Engineer: The surface this minibinder covers on yeast protein YML079W is a patch of strands, loops and a short helix, where aromatic side chains lie among charged ones.

The target sequence is: MSANVQEAANAAIEPASFVKVPMPEPPSSLQQLINDWQLIKHREGGYFKETDRSPYTMEVEKPVNGGSGNTEMVTRNQSTLIYYLLTPDSPIGKFHKNINRIIHILQRGKGQYVLVYPDGQVKSFKVGFDYKNGEVSQWVVPGGVFKASFLLPNEEFDNGFLISEVVVPGFDFEDHTFLKGEDELKHLVGPEKAAELAFLA

The starting binder, our first parent sequence, is: MNVVGIKNREDLEEVIREAEGMNREQLQALQKQAREEFLTDPDMTEAEEELYRELSRALQSIAKQQ

Predicted starting complex, target first:
Amino acid sequence: MSANVQEAANAAIEPASFVKVPMPEPPSSLQQLINDWQLIKHREGGYFKETDRSPYTMEVEKPVNGGSGNTEMVTRNQSTLIYYLLTPDSPIGKFHKNINRIIHILQRGKGQYVLVYPDGQVKSFKVGFDYKNGEVSQWVVPGGVFKASFLLPNEEFDNGFLISEVVVPGFDFEDHTFLKGEDELKHLVGPEKAAELAFLA
Amino acid sequence: MNVVGIKNREDLEEVIREAEGMNREQLQALQKQAREEFLTDPDMTEAEEELYRELSRALQSIAKQQ
């Protein structure tokens, strides 16, 4: 049994003004990083780049589309690695889930994650290096759990939030699902909580 | 720019047909391009997402045969 830092999660969800109304451009330092690292805009929000895709593969069991409990074998790279960046112009990573668990590692700055479990439980935690005040710098999102994130103000990284994500078995977009709007959110968490989390959908 | 750009089943079938003639390096490039289009197109519809998933499955199958 792992005492994971997300198990103590109960952070209040209080987005800053630039999360509610994103800025037109990132700070110049973050724009320079985006350019230098060739990060590209993700449709969920933020910027990303895949920096590694293992040439080694493995066979994994995957549910058959439309099948009730049947599976099939698919091939995946053993692992993949990305950078993911939130900025004041793109401060939200919208709700999505992956079949496989995802390991997250803080690189710089501060952010907040919100997890919605299949049973409707909601957990939220702050990300940063201040462990004495409950910030986490490594976290694992289980497969099948919706995750979203938003930028927290910070001077240490010019209001940026940079992480690495490792996926094992490696990422394949067949395994990725976006939350399909506020109606799906309402079904998962009820109308009151859905209204609170709508800015992440 | 080479855009996969699948909007309907006819597009999907054409890309699959082209992929059957590709070597491993070309298939990997096509897979990468499709993945990036899926992850970066903010206007992609649910129907288009399913076509990209079908493409991914087909490319995986073609790659196994090599």

How do they meet?

Analyst: All structures and binding effects here are computed rather than measured. The binder's second helix lies across target Phe48, Phe171 and Phe173. Its third helix also reaches Phe173 and makes polar contacts with target Arg43, Asp172 and Glu174.

Engineer: Does a variant with Phe38 to Tyr and Glu46 to Asp gain or lose affinity?

Analyst: Neither; predicted affinity is conserved, so the parent sequence stays. In helix 2, Tyr38 keeps the contacts with target Arg43 and Phe173 and adds hydrogen bonding to His176. In helix 3, Asp46 adds a salt bridge to its target neighbour Lys180. These additions bring no evident benefit.

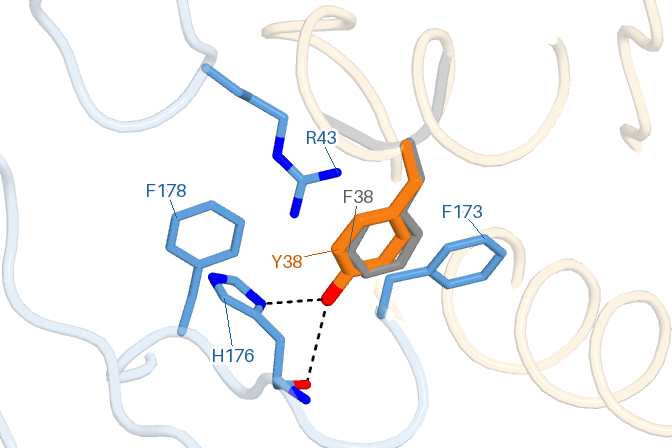
Phe38 to Tyr, with the old side chain gray, the new one orange, and target Arg43, Phe173, His176 and Phe178 blue. Each close-up shows one of several predicted models, with close polar atoms joined by dashes; only those that persist from model to model count as bonds in the text.

Engineer: Assume Arg53 to Lys and Gln60 to Asn in the binder's third helix. Is binding predicted to drop?

Analyst: No, it's predicted to rise slightly, and this becomes the parent sequence. Lys53, like the arginine, touches target Glu174 and hydrogen-bonds to the His176 backbone. The shorter amide at 60 switches from the target's Thr75 backbone to Asp172. That may be the benefit, though neither change is tested alone.

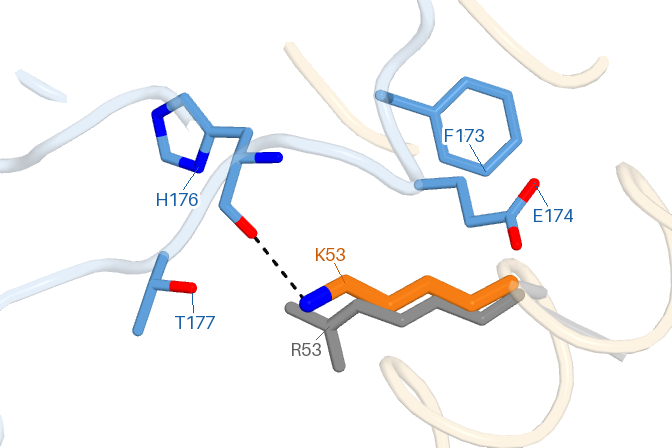
Binder Arg53 to Lys, beside target Phe173, Glu174, His176 and Thr177.

Engineer: Would you expect Pro42 to Trp, Glu49 to Asp and Asn60 to His to destabilise the complex?

Analyst: Yes, it is likely destabilised. In the binder's loop, Trp42 rests against target His42 and Arg43, where proline only grazes Arg43. His60 keeps the bond to target Asp172. The shorter Asp49 retains its salt bridge to target Arg43 but loses the packing, and binder Arg57 loses its bridge to target Glu174. Those losses may outweigh the added surface.

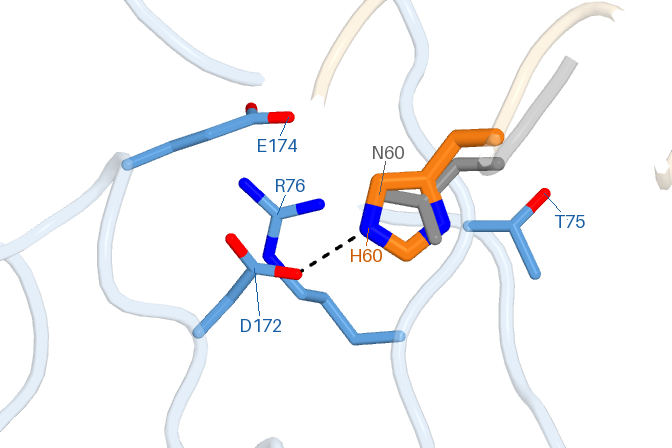
Asn60 to His, near target Thr75, Arg76, Asp172 and Glu174.

Engineer: With Arg35 to Asp and Glu49 to Tyr, is affinity gained or lost?

Analyst: The variant loses a great deal of predicted affinity. In helix 2, Asp35 pairs with target Arg53 but gives up arginine's bridge to target Glu50 and its contact with Phe171. Tyr49 abandons target Arg43 for His176 and Phe178. Uncovering Phe171 and breaking the Arg43 bridge are both plausible costs.

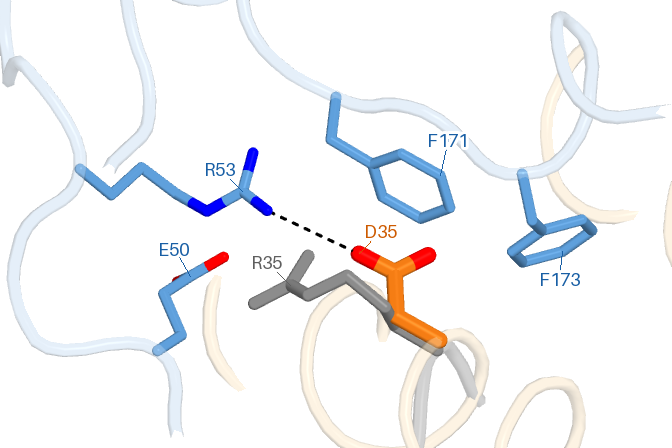
Arg35 to Asp, with target Glu50, Arg53, Phe171 and Phe173.

Engineer: Suppose Thr40 to Trp and Lys64 to His are introduced. Does predicted binding drop?

Analyst: Yes, it's predicted to drop sharply. At the end of helix 2, Thr40 nestles against target Ile40 and Phe48, whereas the bulky tryptophan meets Ile40 and Lys41. Near the end of helix 3, the shorter, mostly neutral His64 loses lysine's salt bridge to target Glu59. Either change could be responsible.

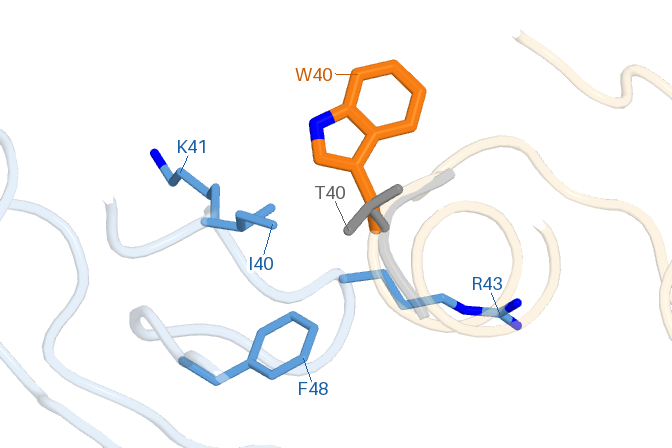
Thr40 to Trp, beside target Ile40, Lys41, Arg43 and Phe48.

Engineer: Would Ser56 to Arg and Asn60 to Tyr destabilise the complex?

Analyst: Yes, it is likely less stable. In helix 3, Arg56 replaces serine's hydrogen bond to target Asp172 with salt bridges to Asp172 and Glu174, but approaches the target's positive Arg76. Tyr60 leaves target Asp172 for Thr75, and binder Lys64 loses its bridge to target Glu59. Repulsion and lost partners may outweigh the new pairings.

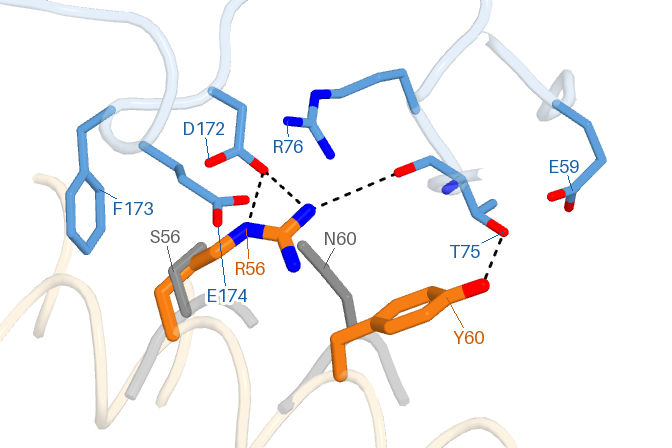
Ser56 to Arg and Asn60 to Tyr, among target Glu59, Thr75, Arg76, Asp172, Phe173 and Glu174.

Engineer: Does the variant with Ala19 to Gly, Arg35 to Met and Phe38 to Tyr gain or lose affinity?

Analyst: It gains a little predicted affinity and becomes the parent sequence. Met35 still covers target Phe171 and Phe173, giving up the Glu50 bridge but removing a positive charge near target Arg53. Tyr38 adds hydrogen bonding to target His176 and contact with Phe178. Gly19, in helix 1, has no lasting target contact, like the alanine. No single change can take the credit.

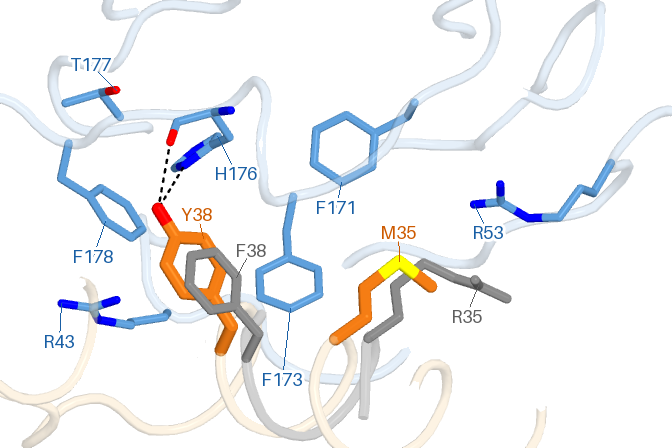
Phe38 to Tyr and Arg35 to Met, with target Arg43, Arg53, Phe171, Phe173, His176 and Phe178.

Engineer: Assume Leu39 to His and Lys53 to Leu. Is binding expected to fall?

Analyst: Yes, it's predicted to fall steeply. The variant has no reliable modelled placement, so its contacts are unknown. In the parent sequence, Leu39 of helix 2 sits against target His42, Phe48 and Phe171, while Lys53 bonds to the target's His176 backbone. Polar histidine may suit that aromatic patch poorly, and a leucine side chain cannot donate a hydrogen bond.

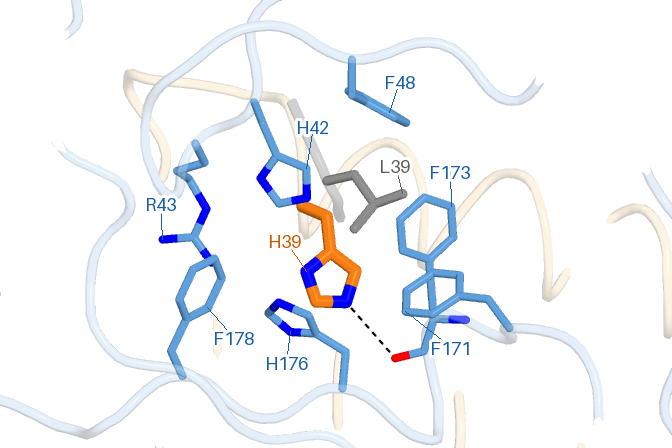
Leu39 to His, with target residues including His42, Arg43, Phe48 and Phe171.

Engineer: Would you expect Gln31 to Trp and Thr40 to Leu, both in helix 2, to destabilise the complex?

Analyst: No, stability likely stays the same, and neither is kept. Both original residues only brush the target in this parent sequence. Trp31 lies against target Arg53, Asp172 and Phe173, and Leu40 against target Ile40 and Phe48. Some contact with target Arg43 is lost, perhaps offsetting the added packing.

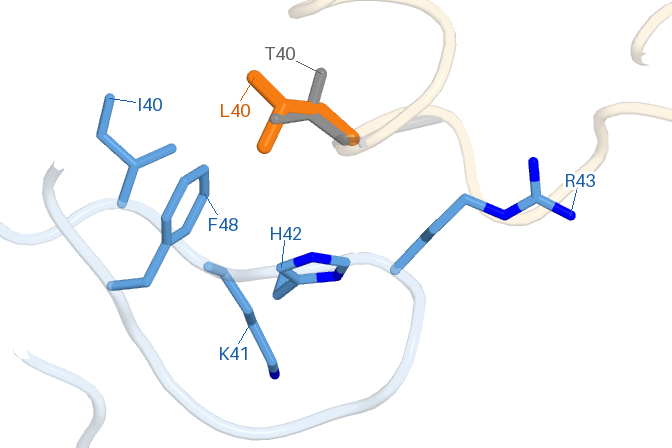
Thr40 to Leu, near target Ile40, Lys41, His42, Arg43 and Phe48.

Engineer: Do Met44 to Trp and Glu46 to Asp raise or lower affinity?

Analyst: They lower predicted affinity greatly. In the binder's loop, Trp44 leans on target Arg43 but loses methionine's backbone hydrogen bond to it, and binder Tyr38 loses contact with the target's His176 backbone and Phe178. Asp46 trades packing for a salt bridge with target Lys180. Since Asp46 is tolerated in the first variant, the bulky tryptophan is the likelier cause.

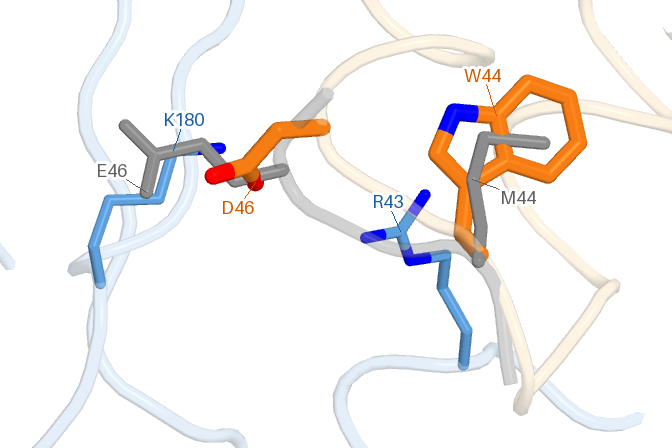
Met44 to Trp and Glu46 to Asp, with target Arg43 and Lys180.

Engineer: If Leu30 to Met and Ala47 to Asp are introduced, is binding predicted to drop?

Analyst: No, it's predicted to stay level, and the parent sequence stands. Neither position touches the target consistently, before or after, which fits that result.

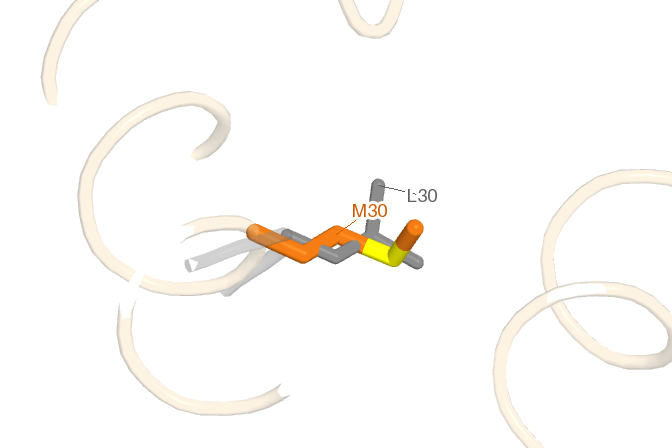
Leu30 to Met, with no target residue close enough to be drawn.

Engineer: Would Val3 to Lys, Val4 to Ile and Met35 to Arg destabilise the complex?

Analyst: No, stability is likely unchanged, so none carries forward. Binder loop positions 3 and 4 have no lasting target contact. Arg35 covers the same target phenylalanines as methionine and restores both the attraction to target Glu50 and the repulsion from target Arg53, which may roughly cancel.

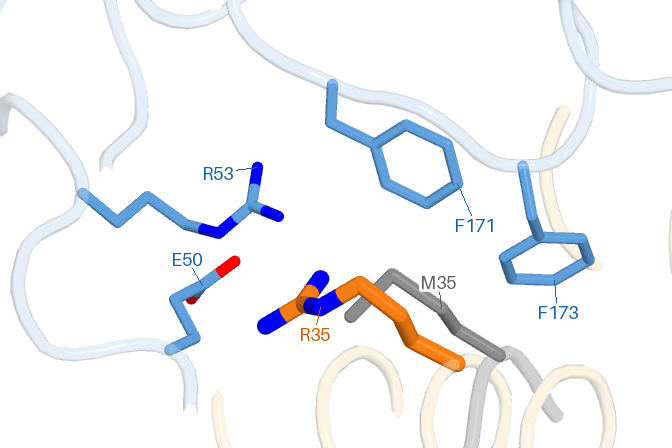
Met35 to Arg, beside target Glu50, Arg53, Phe171 and Phe173.

Engineer: Does a variant with Glu46 to Asp and Gln65 to Ala gain or lose affinity?

Analyst: Neither; modelled affinity is conserved, and the parent sequence remains. Asp46 again adds a salt bridge to target Lys180, while binder position 65 stays off the interface. Surface salt bridges often yield little because water competes for both charges, which may apply here.

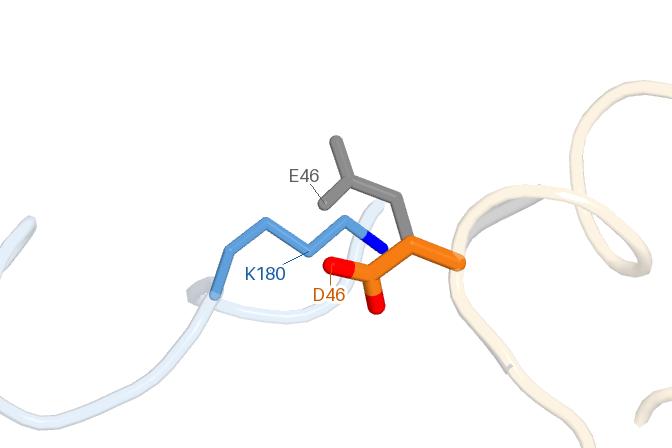
Glu46 to Asp, next to target Lys180.

Engineer: Assume Met35 to Val and Leu39 to Thr. Is binding predicted to drop?

Analyst: Yes, the predicted drop is large. Val35 still touches target Phe173, and Thr39 keeps target His42, Arg43 and Phe48, but neither reaches Phe171 any longer. Both are short, beta-branched residues that also favor helices less, so reach and helix stability may each contribute.

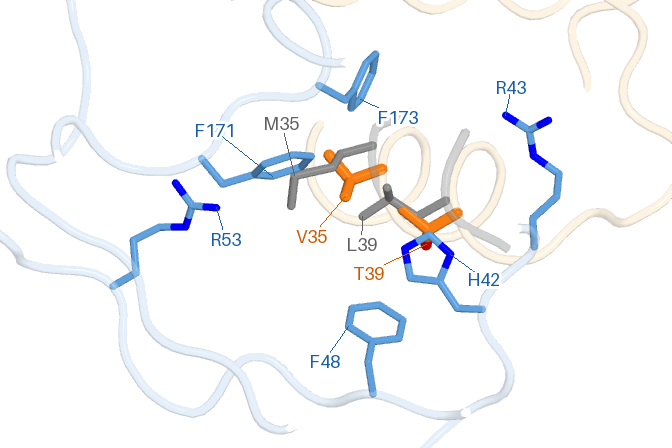
Leu39 to Thr and Met35 to Val, with target His42, Arg43, Phe48, Arg53, Phe171 and Phe173.

Engineer: Would you expect Met35 to Arg, Glu46 to Asp and Ser61 to Glu to destabilise the complex?

Analyst: No, stability likely holds level, and the changes are not kept. Arg35 and Asp46 add their bridges to target Glu50 and Lys180, while binder position 61 has no steady partner. Target Phe171 and Phe173 stay covered, again suggesting that reach matters more than positive charge at 35.

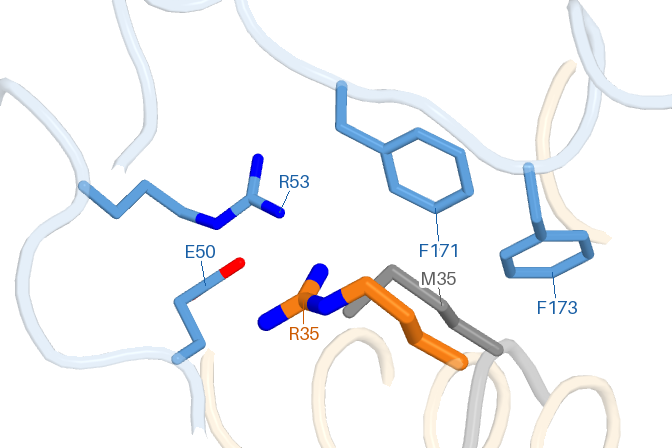
Met35 to Arg, among target Glu50, Arg53, Phe171 and Phe173.

Engineer: With Glu46 to Asp and Ser56 to Gln, does the variant gain or lose affinity?

Analyst: It gains predicted affinity and becomes the parent sequence. Ser56 hydrogen-bonds to target Glu174, whereas the longer Gln56 bonds to and lies against target Asp172, still touching Phe173. Binder Lys53 gains a hydrogen bond to target Thr177. Asp46 simply keeps its contact with target Lys180 and shows no benefit in other variants, so glutamine is the likelier contributor, though it is never tested alone.

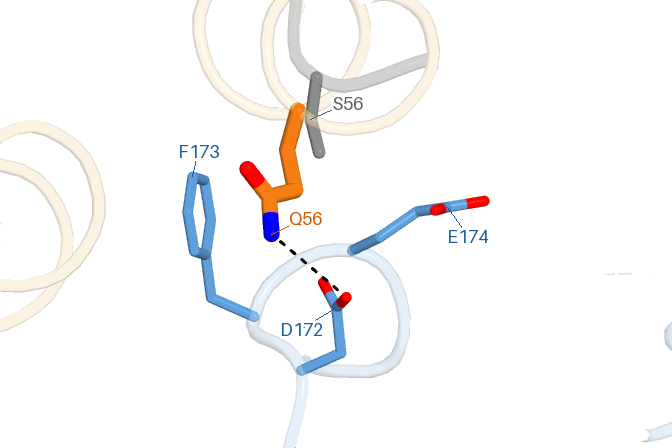
Ser56 to Gln, beside target Asp172, Phe173 and Glu174.

Engineer: Which design is best overall?

Analyst: That last variant, which is predicted to bind far better than the start, with a confidently modelled interface. It carries Ala19 to Gly, Arg35 to Met, Phe38 to Tyr, Glu46 to Asp, Arg53 to Lys, Ser56 to Gln and Gln60 to Asn.

Its sequence is: MNVVGIKNREDLEEVIREGEGMNREQLQALQKQAMEEYLTDPDMTDAEEELYKELQRALNSIAKQQ

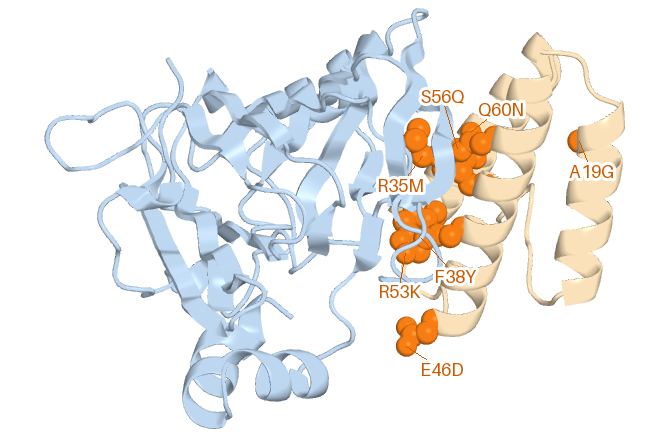
The whole final complex, with the target pale blue, the binder pale orange and side chains that differ from the start as orange spheres.

Engineer: What does this target want from a binder?

Analyst: The predictions favor covering the target's Phe48, Phe171 and Phe173 with helix 2: a long methionine or arginine at 35, an aromatic ring at 38 and leucine at 39. Along helix 3 they favor polar partners: Glu49 for target Arg43, Lys53 for target His176 and Thr177, neutral amides at 56 and 60 for target Asp172, and Lys64 for target Glu59.

Because the changes come in groups, the warnings are inferences. The predictions argue against short side chains at binder position 35, polar ones at 39, tryptophan at 40, 42 or 44, arginine at 56 and rings at 60. Extra salt bridges appear to offer little, and the favored designs keep the target's Phe171 covered and its Arg43 engaged.